Target sequence: MTGRLGIIADTHGDLAGWESATRVWGPIDLVVHAGDVLKPWRSRPLRQVGGKKALAEAMNASRVPVLIARGNCDGEDDEELLKWPMAEPFFYLWWERRLLLVGHGTDFSEIRSKGLAYGADVVITGHTHVASLIREGKTLFLNPGSASLPMGRDPASAAVLDEDGIRILTLGNVLLHFEPW

Starting minibinder sequence: MILVIMKAKDYIYIFVRDATEEALKRIEKLAKEYLEEEEEEKVYEILRENAEAIKDGGENYARKRIR

Folding the sequences together gives this model.
């Protein structure tokens, strides 16, 4: 084990975003994808090459497990392209001695409430396309941002979790946020 | 140790890496908190059917149909 988790969300069929995230993560034990995986955004420029099938093929070729929480844009046809299942409405991940709750966060107040009630160390969501890392009590609320279509002032991003804490990094490998354990 | 419990469509999935006897107890507790009673029983079936492989360590991936 490398002791590192790669965290990504809202890829929306963008192979280049996925490939950049894998380079930024370096060696990792598994990927957590917080949903909205393959379906392209309608306003997205057509310059993206390969379409959703190319991203699906890259994810299926992953040498580590890819754990996916189903997003609001993820349809049955998208699931058929991926060898990795899409959990709904969320899933639990125990990593070392830490409990992670992962869901897309379409209803953020719902997953926030479950994370606090379950005593999660980290709640991971996507959906907003806005990178965020906020501590509330013992729980860290992480949105890695969108690897494809960022909606806030930050560029496209992903996150890595390791023994030191959680980092949100741009796909150009610039640190946006760090929270220690 | 990595332990994942996820519900996807008609299946319960468990992924475990480098599990221990303590990991099995955590799986039981998590299943009670996360799953309905019928779904929880599928977790127990997976653990019983894969007990030796899980105790040998490494990477274990299993699923059971809920319906």
């Amino acid at each position: 084990m490398t002791g590192r988790l790669g965290i990504i969300a809202d890829t929306h069929g963008d192979l280049a975003g996925w490939e950049s995230a894998t380079r930024v993560w370096g060696p990792i034990d598994l990927v957590v994808h917080a949903g909205d995986v393959l379906k392209p955004w309608r306003s997205r420029p057509l310059r993206q090459v390969g379409g959703k099938k190319a991203l699906a093929e890259a994810m299926n070729a992953s040498r580590v497990p890819v754990l996916i929480a189903r997003g609001n844009c993820d349809g049955e046809d998208d699931e058929e392209l991926l060898k990795w299942p899409m959990a709904e409405p969320f899933f639990y991940l125990w990593w070392e001695r830490r409990l992670l709750l992962v869901g897309h966060g379409t209803d953020f107040s719902e997953i926030r409430s479950k994370g606090l009630a379950y005593g999660a160390d980290v709640v991971i969501t996507g959906h907003t396309h806005v990178a965020s890392l906020i501590r509330e009590g013992k729980t860290l609320f992480l949105n890695p941002g969108s690897a494809s279509l960022p909606m806030g002032r930050d560029p496209a991003s992903a996150a890595v979790l390791d023994e030191d804490g959680i980092r949100i990094l741009t796909l150009g490998n610039v640190l946006l946020h760090f929270e220690p354990w | 140790m990595i332990l994942v419990i996820m519900k996807a469509k008609d299946y319960i999935y468990i992924f475990v890496r480098d599990a221990t006897e303590e990991a099995l107890k955590r799986i039981e507790k998590l299943a009670k908190e996360y799953l309905e009673e019928e779904e929880e029983e599928k977790v127990y079936e997976i653990l019983r059917e894969n007990a030796e492989a899980i105790k040998d360590g490494g990477e274990n991936y299993a699923r059971k149909r809920i319906r």

The target is a phosphoesterase from a Synergistaceae bacterium. The binder's first strand pairs with the target's through backbone hydrogen bonds to E88, Y92, W94 and E96, while its side chains meet a largely nonpolar surface that includes target L67, P85 and F91. All structures here are predicted, and every effect on binding is computed from them rather than measured. Each step mutates the incumbent, the best design so far, and is compared with it.

Step 1, Y13D with R26H, ranks far worse. Y13, in the second strand, rests on target P85, and R26, in the first helix, lies against target W94. The variant cannot be placed reliably, though a charged aspartate seems a poor partner for proline.

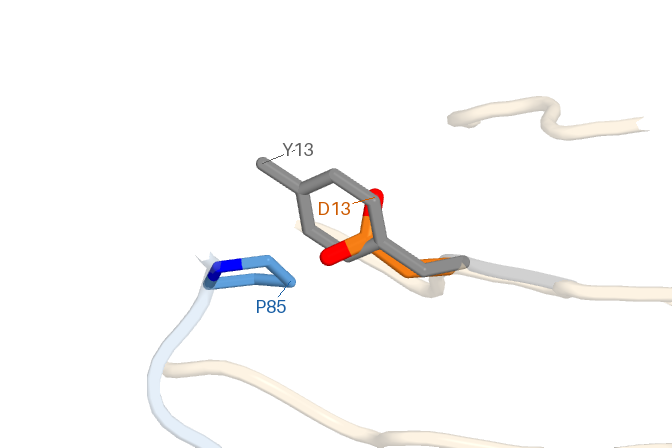
Y13D near target P85, with the old side chain gray, the new one orange and target residues blue. Only one of the repeated predictions is pictured each time, with dashes for its possible hydrogen bonds; a bond that most other predictions lack is treated as absent in the text.

Step 2 combines A8S, Y34L, N50A and Y61F and gives a poorer predicted binder. Y34, in the first helix, touches target F90 and Y92 and hydrogen bonds to the F90 backbone. The shorter leucine keeps only Y92, which may explain the drop. Positions 8 and 61 also lose faint contact with target P85, while 50 stays off the interface.

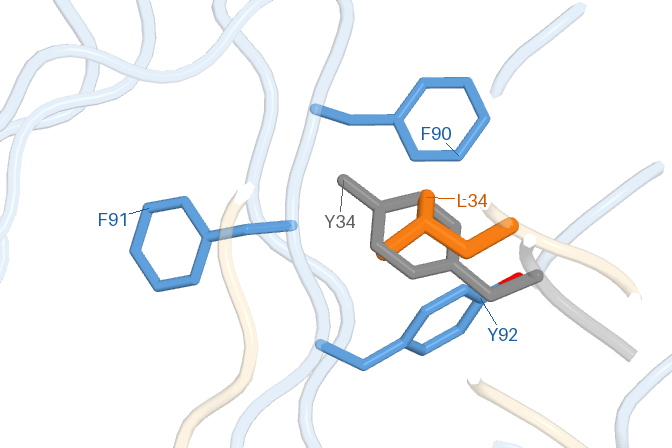
Y34L beside target F90, F91 and Y92.

In step 3, I2T, K9E, E59K and Y61F together rank worse. In the first strand, T2 keeps target W95 but loses target L30. Loop residue K9 lies against target E79, whereas E9 sits near target E76, where like charges probably repel. Neither K59 nor F61 engages the target.

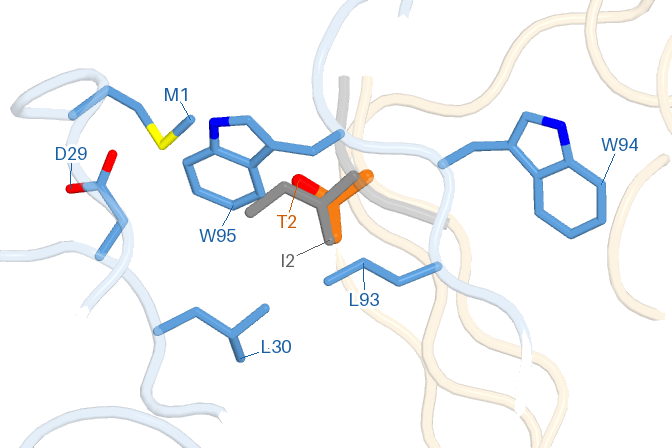
I2T with target L30, W95 and their neighbors.

Step 4 pairs I2V with K9N, and the result is a poorer predicted binder. Valine reaches target W95 but falls short of target L30. N9, shorter than lysine and uncharged, only grazes target R70 and E79. Either loss could matter.

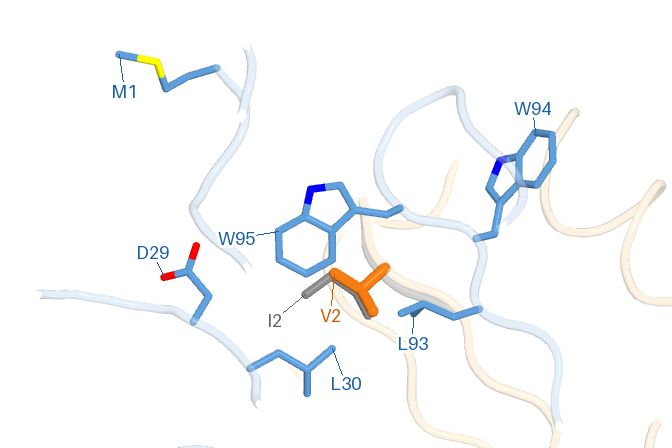
I2V near target L30 and W95.

With I2L and K7I, step 5 ranks far worse. K7 ends the paired stretch of the first strand, bonding through its backbone to target E88. No dependable complex emerges, so contacts cannot show which mutation is responsible.

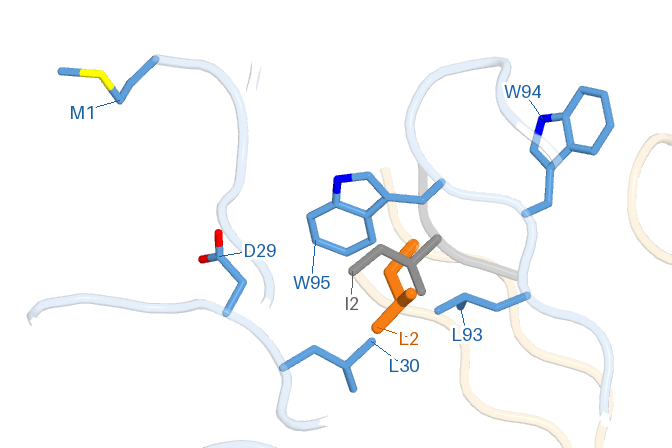
I2L alongside target L30 and W95.

K9L and Y13V make step 6 a much poorer predicted binder. Its placement is uncertain, but removing the positive charge beside target E79 and the ring over target P85 could each contribute.

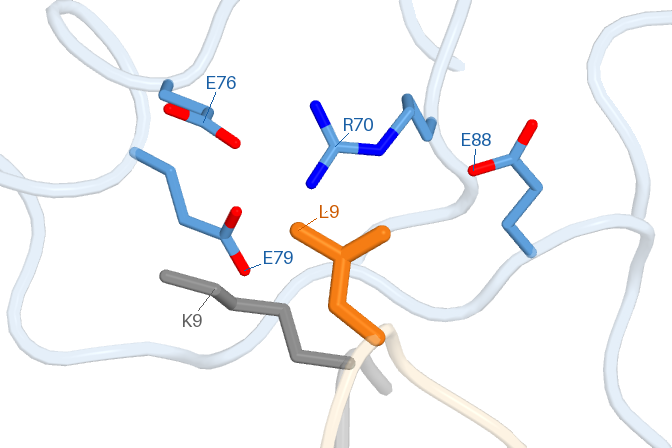
K9L among target R70, E76, E79 and E88.

Step 7 introduces L3R and M6S and ranks far worse. In the incumbent's first strand, L3 lies against target W94 and M6 nestles among target P85, A87 and F91. The variant has no trustworthy binding mode; plausibly, a small polar serine leaves that nonpolar patch unfilled.

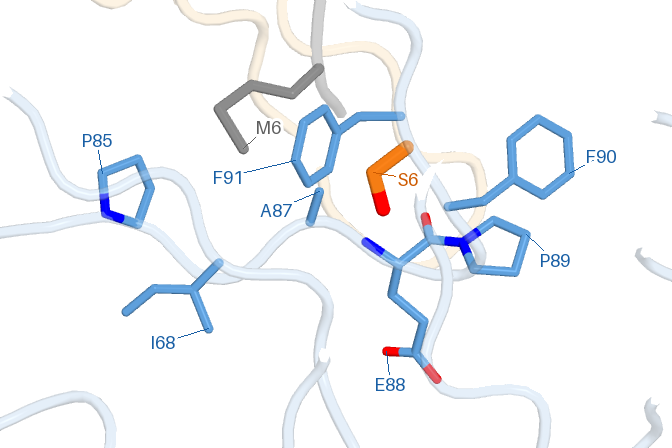
M6S near target P85, A87 and F91, with the variant laid onto the earlier design's pose.

For step 8, A8S, K9G, R26E and Y34L yield a poorer predicted binder. S8 gains a hydrogen bond to the backbone of target M86, but G9, E26 and L34 all lose hold of the target. The new bond apparently cannot offset losses at target E79, W94, F90 and Y92.

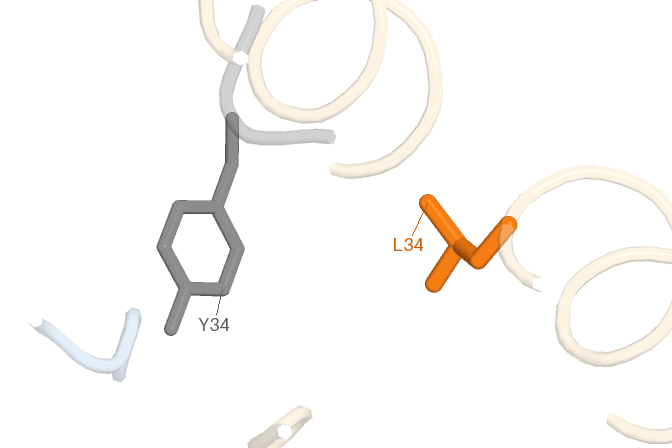
Y34L, with the old binder laid onto the new pose and no target residue close enough to draw.

Step 9, L3V with R17K, ranks about level, and the incumbent stays. V3 keeps the backbone bond to target W94 but gives up side-chain packing there. In the second strand, K17 trades target M1 for a salt bridge with target D29. Binder V4 gains target L93 and binder F15 gains target L30, so gains and losses may cancel.

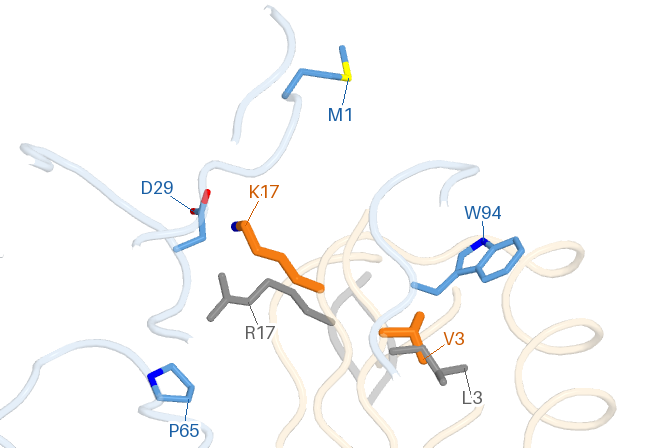
L3V and R17K with target M1, D29, P65 and W94.

I2A and R26M leave the ranking essentially unchanged in step 10 and are not kept. A2 still touches target W95, M26 preserves contact with target W94, and binder E22 forms a salt bridge with target R97. Losing target L30 at position 2 thus seems tolerable, at least in this company.

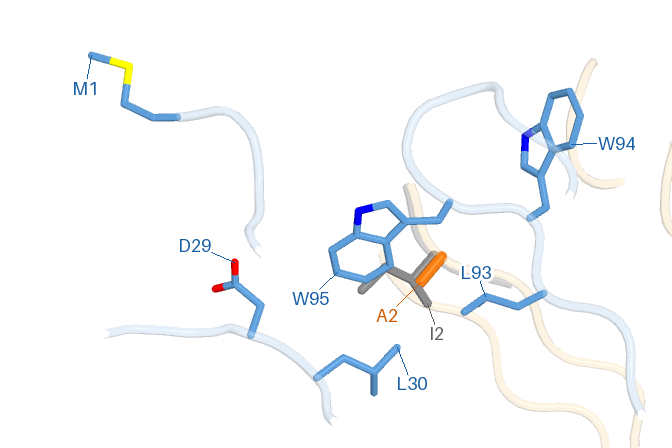
I2A facing target L30 and W95.

Step 11 tries V4I and Y13F, which produce a much poorer predicted binder. V4 sits against target L67 and F91, where an extra carbon might crowd the strand, and F13 lacks only tyrosine's hydroxyl. The variant's position is too uncertain to explain why such small changes cost so much.

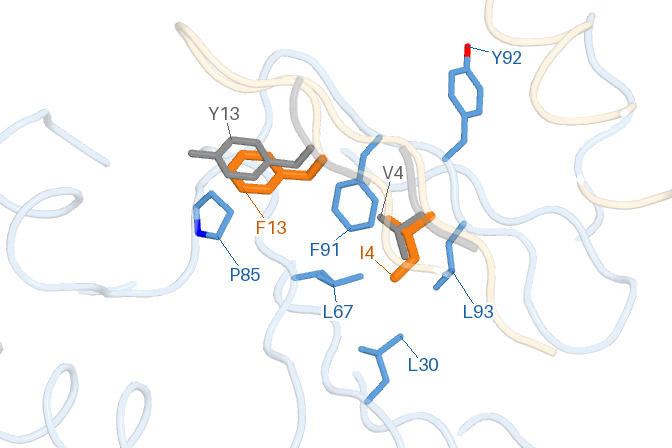
V4I and Y13F near target L67, P85 and F91.

In step 12, R26I with Y61W ranks better and becomes the incumbent. I26 offers target W94 a purely nonpolar surface. In the third strand, W61 reaches target L67, where tyrosine merely brushed target P85. Either could help by burying hydrophobic surface. Binder D18 now meets target M1, and Y34 lies against target Y92, L99 and Y118.

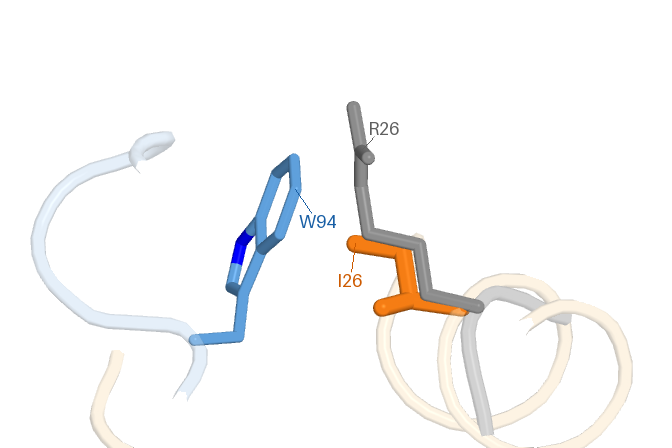
R26I beside target W94.

Step 13 applies L3F and Y13F and ranks far worse. Both rings retain their partners, target W94 and P85 respectively, so local contacts do not explain it. Elsewhere, binder K9, D18 and W61 lose target E79, M1 and L67, suggesting that the binder sits differently.

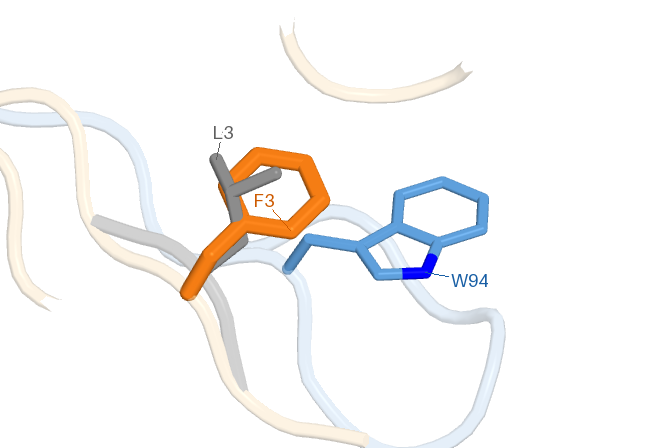
L3F next to target W94.

L3I, K7I, A8M and Y13W, in step 14, give a much poorer predicted binder. I3 holds on to target W94, M8 presses against target P85 and M86, and W13 spans target L67 and P85. However, I7 loses the backbone bond to target E88, and K9 leaves target E79. The added bulk may pry this end of the strand away.

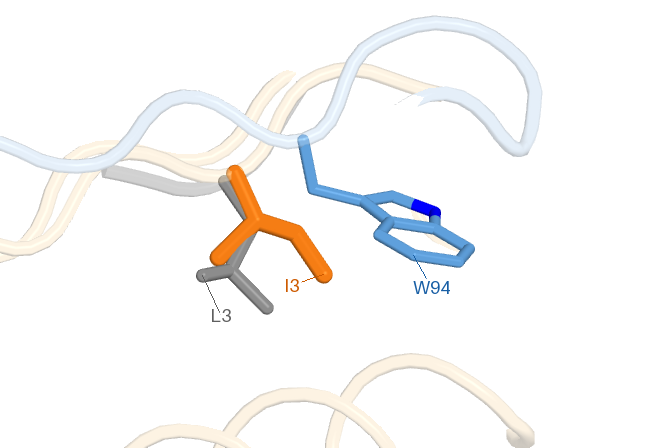
L3I against target W94.

Step 15, Y34F with D56N, ranks about the same, leaving the incumbent in place. F34 meets target Y92, L99 and Y118 just as tyrosine does, so the hydroxyl appears dispensable here. Position 56, in the second helix, stays clear of the target.

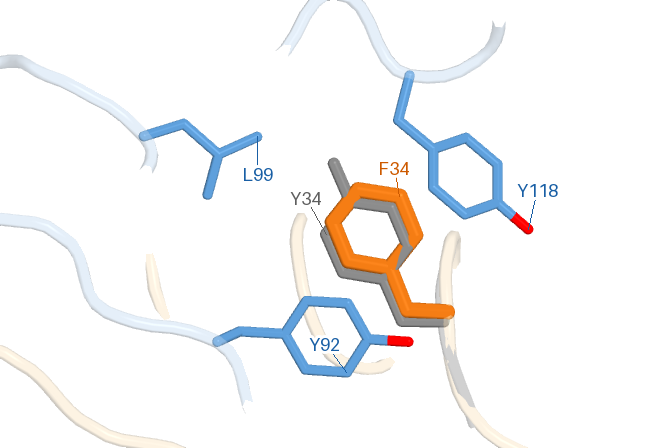
Y34F among target Y92, L99 and Y118.

Step 16 brings F15Y, I27L, L30F and Y34F, and is a better predicted binder that replaces the incumbent. In the first helix, F30 covers target W94 and L99, where leucine only skimmed L99. Y15 stays on target P65, F34 keeps its partners, and L27 is off the interface. The wider aromatic contact at 30 is a plausible cause, though no variant isolates it.

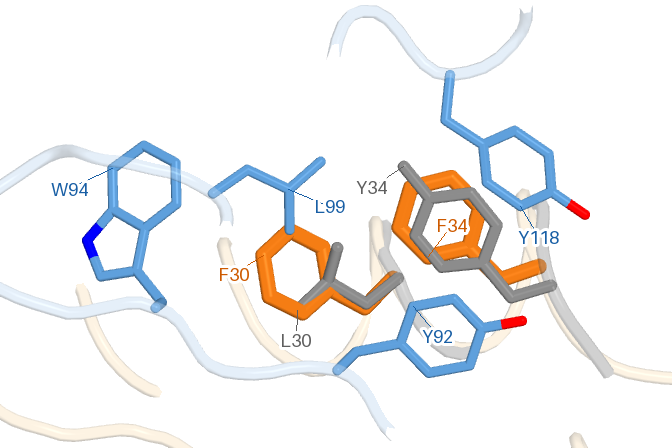
Y34F and L30F with target Y92, W94, L99 and Y118.

The best design overall carries the mutations from steps 12 and 16. It ranks far better than the start, and its interface is predicted with confidence.

Final sequence: MILVIMKAKDYIYIYVRDATEEALKILEKFAKEFLEEEEEEKVYEILRENAEAIKDGGENWARKRIR

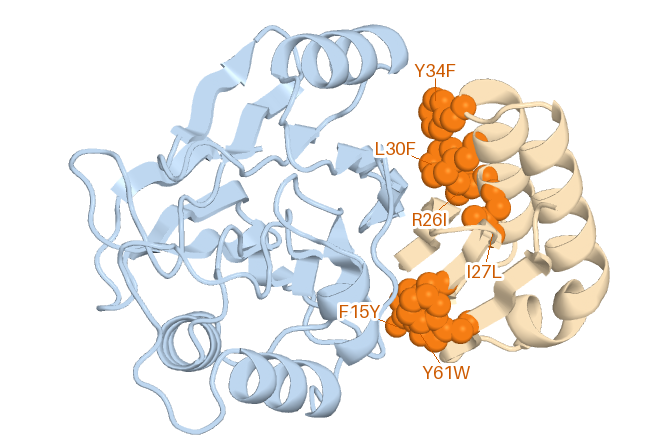
The final complex, target pale blue and binder pale orange, with side chains that differ from the start as orange spheres.

Against this target, the predictions favor a binder strand that stays paired through positions 1, 3, 5 and 7, with nonpolar I2, L3, V4 and M6 covering target W95, W94, L67 and F91. Around it they favor isoleucine at 26 against target W94, aromatic rings at 30 and 34 over target W94, L99, Y92 and Y118, and tryptophan at 61 against target L67.

They also favor keeping K9 beside target E79 and Y13 on target P85: every variant that replaces either ranks worse, although always with other mutations present. On similarly shared evidence, avoid isoleucine at 7, leucine at 34, serine at 6 and acidic side chains at 9, 13 or 26.